A minibinder against nitrogen regulatory protein P-II

The site on nitrogen regulatory protein P-II posed a problem of mixed chemistry. Proline rings, a phenylalanine and aliphatic side chains offered nonpolar surface, but they lay among lysines and acidic residues. A binder had to cover the former while leaving the latter paired or in water. All structures here were computed, and every effect on binding was a prediction drawn from them rather than a measurement.

Target sequence: MKIVMAVIKPFKLEEVRDALTAVGVHGLTVTEVKGYGRQKGHTEIYRGAEYAVSFLPKIKLEIAVADADVTRAIEAICTAARTGQIGDGKIFVSDIEHAVRIRTGETDDAAI

Starting binder, 67 residues: GYEEFRRRILERAKTVQELVDYAVERFGPDSPLARFARRRAETSDDSREAREYLADVLYEYEEDLAQ

Computed backbone of the complex, before any changes:
């Protein structure tokens, strides 16, 4: 069991959700976050102008998937989220030790 | 730049719905930005923070298209 965490451009959310649905991933959580990013093509420092652009809104997605589905989930997210521009984001994958569906008490693979 | 864009759009749009309307008119109702803005507006208030968030998303989208 893995948590797949992706930080993406906010306007890619619907496309990523659609792509994940298409590969059988239906449950996801969404968090609005700020990401630090290098300013596109501007000079290094000018009285805080660089700082004003350096924290941009991003979307953090979290999905729980079986180990067998991790590669397919990553590929779906990458393809849907990619613009080719700075700030496309990153994906991190972590192990899940234990999962419980609150409504039913189902555990682990049955809970995700 | 960024600060000039943000100031201009926030003076022009006093509500989240006005920001949604801007995105729809400029980029089309089915554009990625318009879809995102409408979805977010369903649960948003009209606070300065909410409008600033959308203005920042708008800026990034416009910058990506200006390539």
């Amino acid at each position: 069991m893995k948590i797949v965490m992706a930080v993406i451009k906010p306007f890619k959310l619907e496309e990523v959700r659609d792509a994940l649905t298409a590969v059988g991933v239906h449950g996801l959580t969404v968090t609005e976050v700020k990401g630090y990013g290098r300013q596109k093509g501007h000079t290094e420092i000018y009285r805080g102008a660089e700082y004003a652009v350096s924290f941009l809104p991003k979307i953090k997605l979290e999905i729980a998937v079986a180990d067998a589905d991790v590669t397919r989930a990553i590929e779906a997210i990458c393809t849907a989220a990619r613009t080719g521009q700075i700030g496309d984001g990153k994906i991190f994958v972590s192990d899940i030790e234990h999962a419980v569906r609150i409504r039913t008490g189902e555990t682990d693979d049955a809970a995700i | 730049g960024y600060e000039e864009f943000r100031r201009r759009i926030l003076e022009r749009a006093k509500t989240v719905q006005e920001l949604v309307d801007y995105a729809v008119e400029r980029f089309g109702p089915d554009s990625p930005l318009a879809r995102f803005a409408r979805r977010r507006a369903e649960t948003s208030d009209d606070s300065r923070e909410a409008r600033e968030y959308l203005a920042d998303v708008l800026y990034e989208y416009e910058e990506d298209l200006a390539q």

The starting binder engaged mainly through helices 3 and 4. Its Phe36 lay against target Pro10, Phe11, Leu13 and Ile59, and its Val57 against target Pro10 and Pro57. Arginines on helix 3 paired with target acids, while acids on helix 4 paired with target lysines.

The first candidate combined Glu3Leu and Glu60Gln, and against the starting design it was predicted to bind tighter. On helix 1, Glu3 had lacked a steady partner, whereas Leu3 rested on target Glu44 and Tyr51 and hydrogen bonded to Glu44 through its backbone. On helix 4, position 60 traded salt bridges with target Lys9 and Lys58 for hydrogen bonds to Lys58 and the Pro57 backbone, plus contact with Leu56. Removing an acid near target Glu44 may have helped, as may the new amide. Both changes were carried forward.

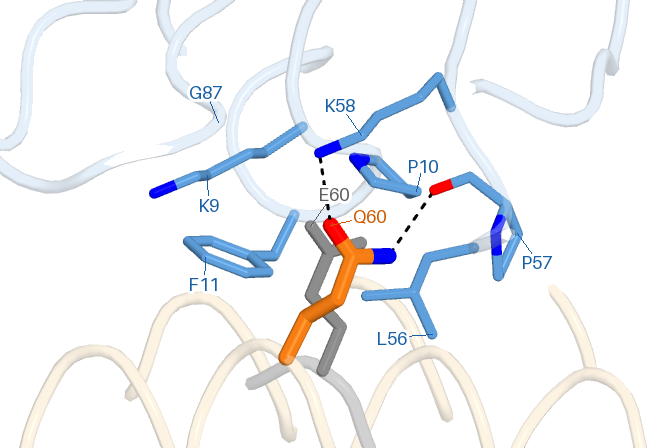
Glu60Gln near target Lys9, Pro57 and Lys58, with the old side chain gray, the new one orange and target residues blue. Throughout, dashed lines are the polar contacts of just the one model drawn; only those that persist from model to model count as bonds in the text.

Val57Arg with Asp64Asn, both on helix 4, greatly weakened the predicted interaction. Val57 had covered target Pro10 and Pro57, and Asp64 had paired with target Lys9. The candidate could not be placed reliably, so its new contacts were unknown. A long, charged side chain seemed a poor match for the proline rings, though neutralizing the acid could also have been costly.

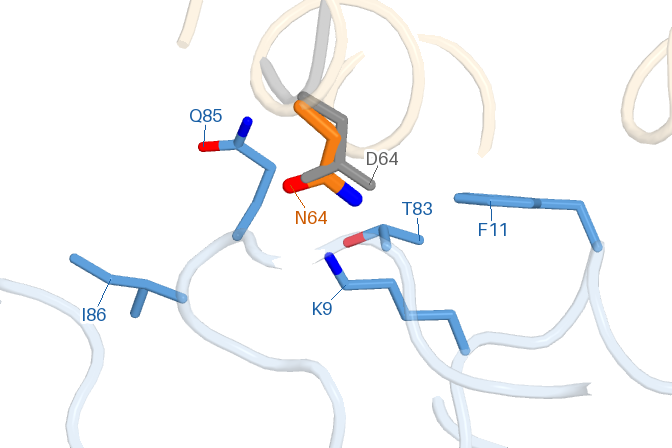
Asp64Asn, overlaid on the earlier pose, near target Lys9, Phe11 and Gln85.

Predicted affinity for the Gly1Tyr and Arg35Ile candidate went down sharply. The binder's terminal Gly1 had only grazed target Glu44, while Arg35 on helix 3 had formed a salt bridge with target Glu14. No dependable binding arrangement emerged. Isoleucine cannot supply that charge pairing, but its effect could not be separated from that of a bulky ring at the terminus.

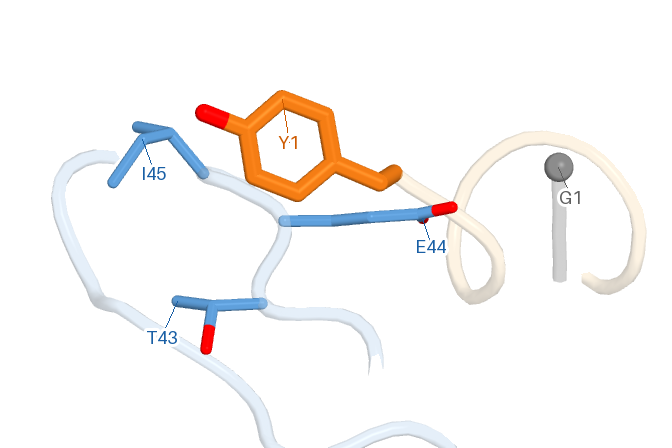
Gly1Tyr, overlaid on the earlier pose, beside target Thr43, Glu44 and Ile45.

The Tyr2Met and Tyr53Phe candidate was modelled as a stronger binder than the running best. On helix 1, Tyr2 had leaned on target Val53, and Met2 reached target Leu56 instead. On helix 4, Phe53 kept the tyrosine's contacts with target Glu32 and Pro57 and added Lys34. A ring without a hydroxyl may sit more easily against proline and the hydrocarbon stems of charged residues, although the methionine could equally have contributed. Both changes joined the running best.

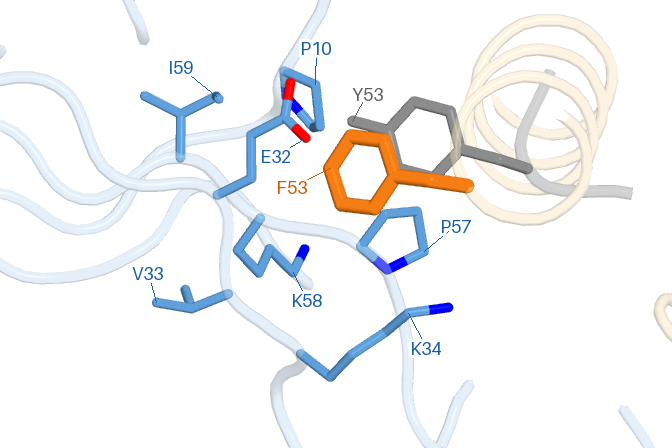
Tyr53Phe among target Glu32, Lys34 and Pro57.

Next came Phe53His with Val57Lys, and versus the running best it was predicted to bind far more weakly. These helix 4 positions had shared target Pro57, with Phe53 also meeting target Glu32 and Lys34. The candidate found no convincing placement. Polar replacements probably suited the proline surface poorly, and the new lysine added positive charge near a lysine-rich part of the target.

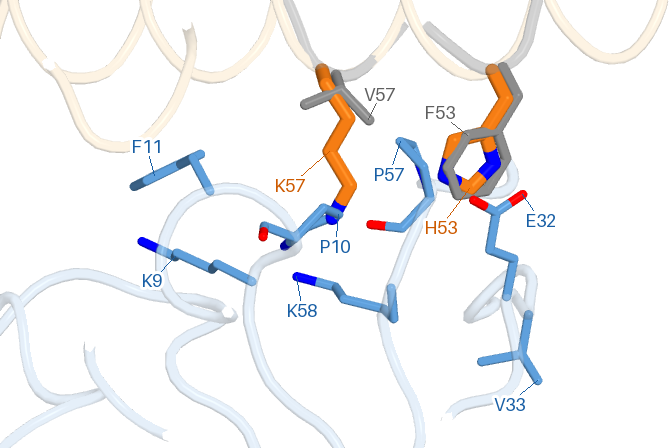
Phe53His and Val57Lys, overlaid on the earlier pose, near target Pro10, Glu32 and Pro57.

The computed effect of Phe36Val with Val57Met was a much weaker interaction. Phe36 on helix 3 had spanned target Pro10, Phe11, Leu13 and Ile59, with Val57 on helix 4 sharing Pro10. The new complex was too uncertain to read. Both replacements were nonpolar, which suggested that size and shape mattered too: valine lacks a phenyl ring's reach, and methionine is longer and more flexible than valine.

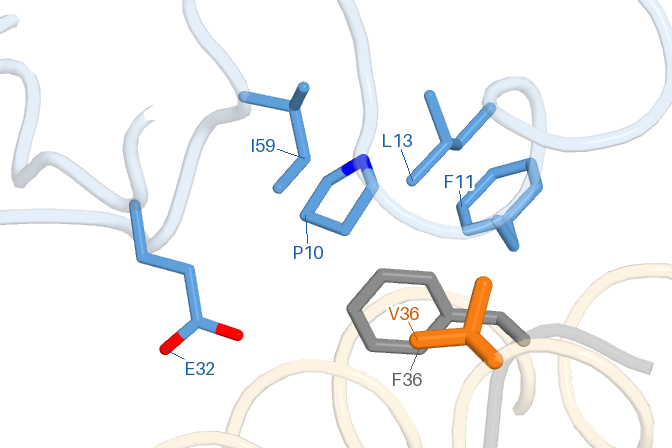
Phe36Val, overlaid on the earlier pose, facing target Pro10, Phe11, Leu13 and Ile59.

With Leu3Glu and Phe53Tyr, both returns to starting residues, predicted affinity went down. Leu3 had no steady contact in the running best's model, and Glu3 only brushed target Gln39. Tyr53 kept the ring's contacts and added a hydrogen bond to the target Lys58 backbone. However, the binder shifted, separating its Phe36 from target Leu13 and moving its Arg35 salt bridge from target Asp18 to Glu14. The added hydrogen bond apparently did not make up for the rearrangement.

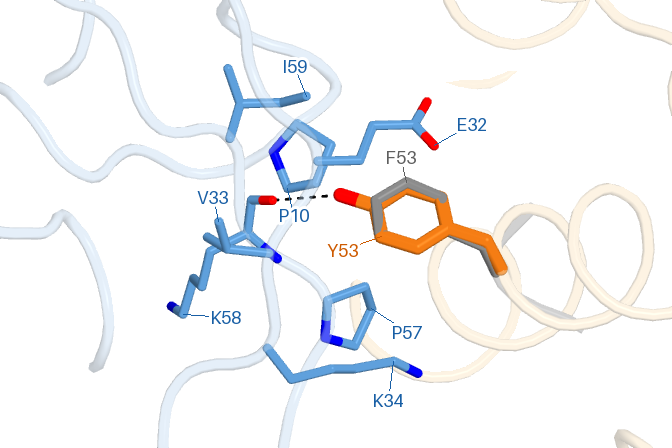
Phe53Tyr beside target Glu32, Lys34, Pro57 and Lys58.

The Pro32Ile and Phe53Tyr candidate was a far weaker predicted binder than the running best. On helix 3, Ile32 touched target Phe11 as the proline had. Tyr53 retained target Pro57 but lost Glu32 and Lys34. Once more, binder Phe36 left target Leu13 and binder Arg35 left target Asp18. The recurrence cast suspicion on the tyrosine hydroxyl, without isolating it.

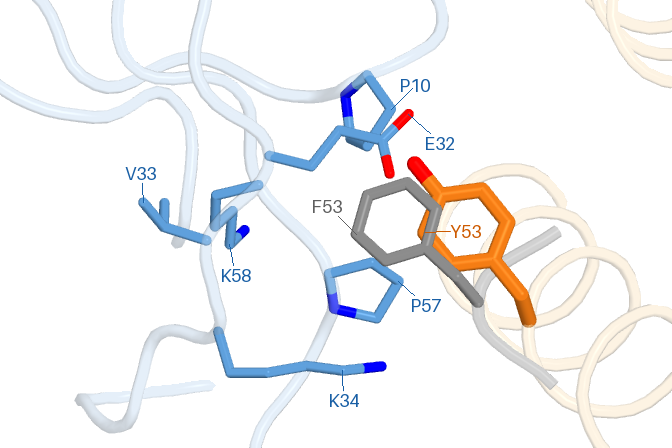
Phe53Tyr with target Pro10, Glu32, Lys34 and Pro57.

Arg40Lys with Asp64Tyr, set against the running best, was predicted to bind much tighter. Binder Lys40 on helix 3 preserved the salt bridge to target Glu32. On helix 4, Tyr64 gave up the aspartate's pairing with target Lys9, kept Phe11 and Gln85, reached Thr83, and bonded to Gln85 through its own backbone. Helix 1 also engaged, with Leu3 against target Glu44 and Tyr51 and the Glu4 backbone bonded to Glu44. Broader coverage by the aromatic ring plausibly outweighed the lost charge pair, though neither change was tested alone. Both were carried forward.

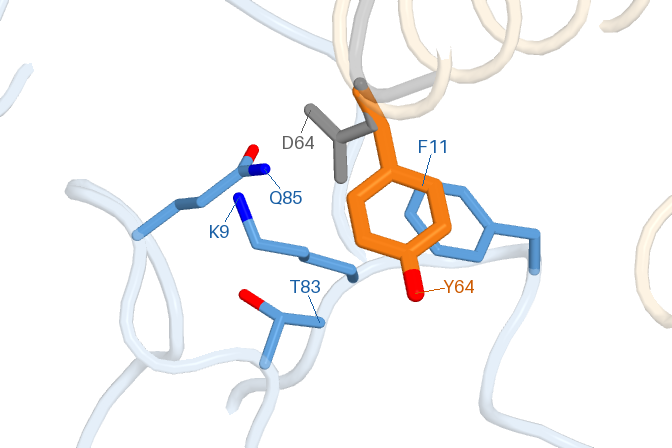
Asp64Tyr among target Lys9, Phe11, Thr83 and Gln85.

Met2Tyr together with Val57Trp weakened the modelled interaction severely. Met2 had touched target Leu56 and made a backbone hydrogen bond to target Glu44, and Val57 had sat against the target's Pro10 and Pro57. No trustworthy pose remained. Because earlier designs had docked with Tyr2, crowding by the large tryptophan seemed the likelier cause.

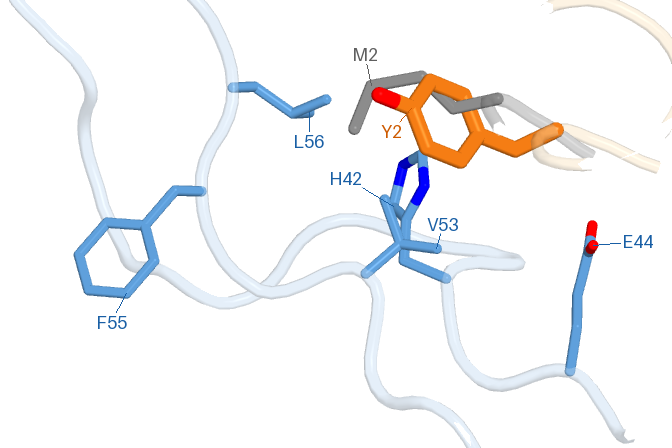
Met2Tyr near target Glu44, Val53 and Leu56.

For Arg35Lys with Gln67Pro, predicted affinity fell steeply. Arg35 had lain along target Glu14 and paired with Asp18, and the binder's terminal Gln67 had touched target Gln85. Neither replacement held a steady contact. The binder also moved, and its Leu3 came away from target Tyr51 and Val53. Lysine keeps the charge but may have lacked arginine's reach, while proline may have constrained the tail.

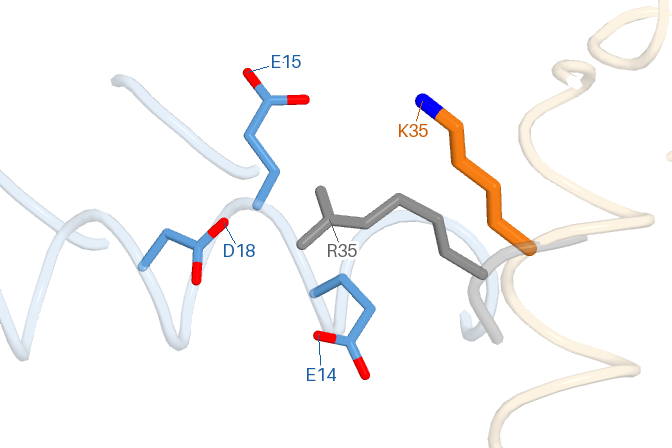
Arg35Lys opposite target Glu14, Glu15 and Asp18.

The Leu3His and Asp56Phe candidate was computed to be a much weaker binder than the running best. Leu3 had by now nestled among target Glu44, Tyr46, Tyr51 and Val53, and Asp56 on helix 4 had bordered target Pro57. The candidate's position on the target was unresolved. A polar histidine may have fitted that largely aromatic and aliphatic cluster badly, or the phenylalanine may have crowded helix 4.

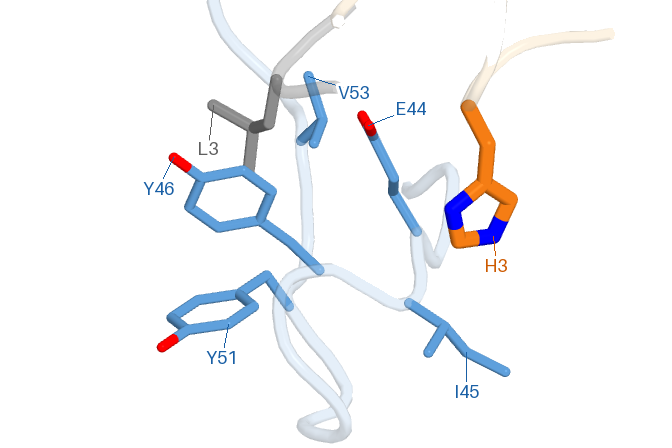
Leu3His, overlaid on the earlier pose, among target Glu44, Tyr46, Tyr51 and Val53.

Lys40Ala with Gln60Ile, compared with the running best, was expected to bind far more weakly. Binder Lys40 had paired with target Glu32, and binder Gln60 had hydrogen bonded to the target Pro57 backbone. The candidate gave no reliable complex. Neither new side chain can make those polar interactions, so at least one of them probably helped to locate the helices.

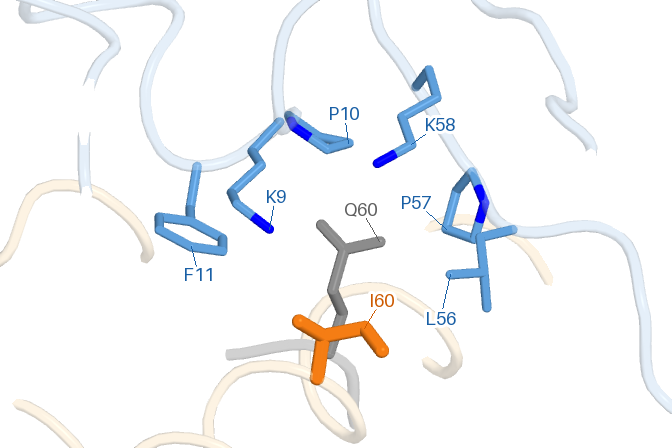
Gln60Ile, overlaid on the earlier pose, near target Lys9, Pro57 and Lys58.

Met2Arg with Tyr64Met weakened the predicted interaction. Arg2 hydrogen bonded to the target Phe55 backbone in place of the methionine's contacts with target Glu44 and Leu56. Met64 kept all the tyrosine's partners. The loss may therefore have arisen on helix 1, although a flexible methionine could touch the same residues less effectively than a rigid ring.

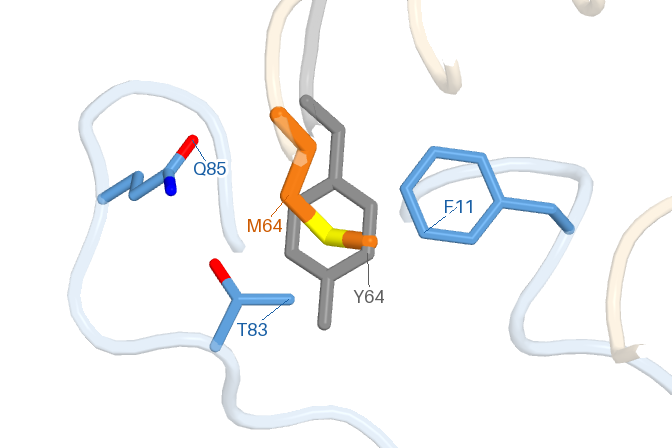
Tyr64Met against target Phe11, Thr83 and Gln85.

Predicted affinity for Arg35Tyr with Arg39Trp, both on helix 3, stayed about the same. The arginines had paired with target Asp18 and Glu14, though Arg39 also sat near the like charge of target Arg17. Tyr35 instead covered target Leu13, Glu14 and Arg17 and hydrogen bonded to the last, while Trp39 reached target Leu13, Val30, Glu32 and Ile59. Aromatic packing and relief from repulsion seemed to balance the lost salt bridges. The running best was retained.

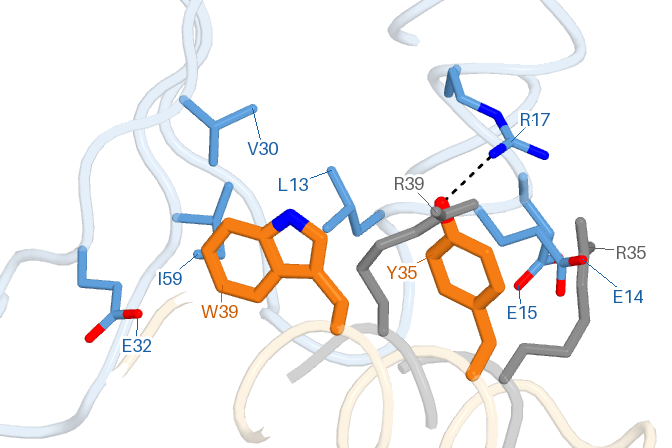
Arg35Tyr and Arg39Trp beside target Leu13, Glu14, Arg17, Val30 and Ile59.

The Glu63Ser and Gln67His candidate was a far weaker binder in the prediction. Glu63 on helix 4 had lacked a steady partner, and Ser63 only skimmed target Gly41. His67 lost the glutamine's contact with target Gln85. The pose shifted, breaking the backbone hydrogen bonds from binder Met2 and Leu3 to target Glu44. The small local differences did not explain so large an effect.

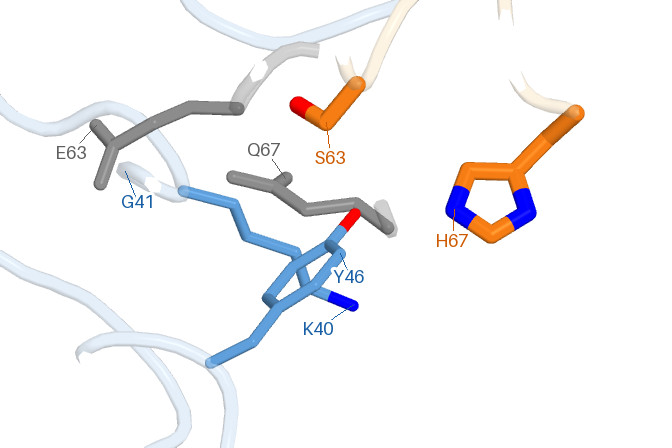
Glu63Ser and Gln67His near target Lys40, Gly41 and Tyr46, with the old binder overlaid on the new pose.

Phe36Gln with Gln67Met, versus the running best, was predicted to bind more weakly. Gln36 kept target Leu13 and hydrogen bonded to the Pro10 backbone, but lost the ring's packing against Pro10 and Ile59. Met67 still touched target Gln85. Elsewhere, binder Val57 left target Pro57 and binder Tyr64 left target Gln85. A hydrogen bond appeared to be a poor substitute for nonpolar coverage, though the tail change may have shared the cost.

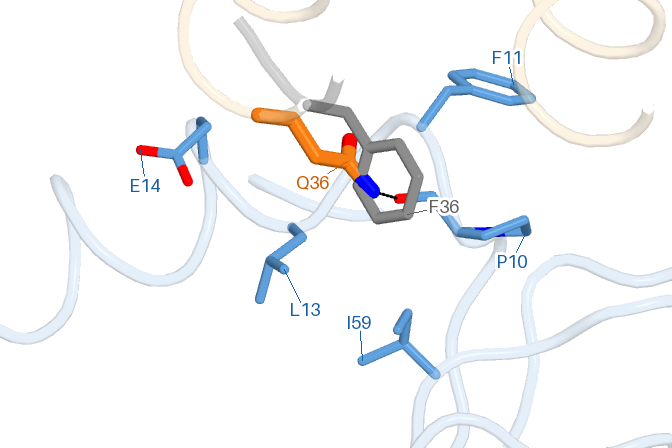
Phe36Gln facing target Pro10, Leu13 and Ile59.

The best design overall came from the Arg40Lys and Asp64Tyr candidate, which also carried Tyr2Met, Glu3Leu, Tyr53Phe and Glu60Gln. It was predicted to bind far better than the start, with a confidently modelled interface.

Final binder: GMLEFRRRILERAKTVQELVDYAVERFGPDSPLARFARRKAETSDDSREAREFLADVLYQYEEYLAQ

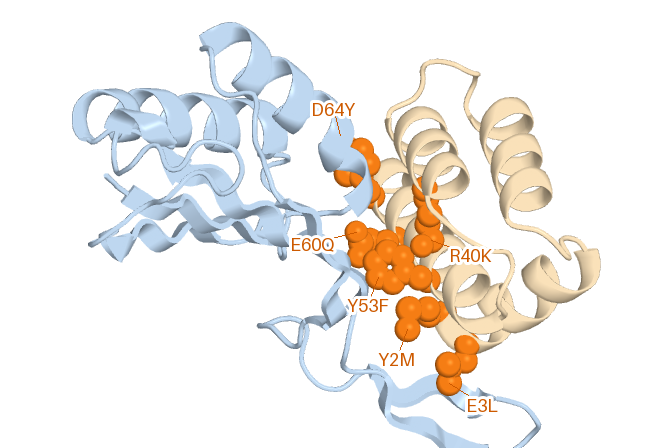
The final complex, with the target pale blue, the binder pale orange and side chains that differ from the start as orange spheres.

Because changes came in pairs, preferences at single positions remained inferences. The predictions favored a nonpolar centre of well-matched shapes: binder Phe36 over target Pro10, Leu13 and Ile59, a compact Val57 on the target prolines, and Phe53 against target Glu32, Lys34 and Pro57. Toward the edges they favored an aromatic residue at binder position 64, facing target Phe11, Thr83 and Gln85, and nonpolar side chains at binder positions 2 and 3, where the backbone also bonded to target Glu44.

Among polar contacts, they favored a positive charge at binder position 40 for target Glu32, glutamine at 60 for the target Pro57 backbone, and glutamine at 67 beside target Gln85. Binder positions 35 and 39 fared about equally as arginines or as a tyrosine and tryptophan pair. The candidates to avoid, by these predictions, carried charged or larger residues at 57, smaller or polar ones at 36, more polar ones at 3 or 53, or isoleucine or lysine at 35.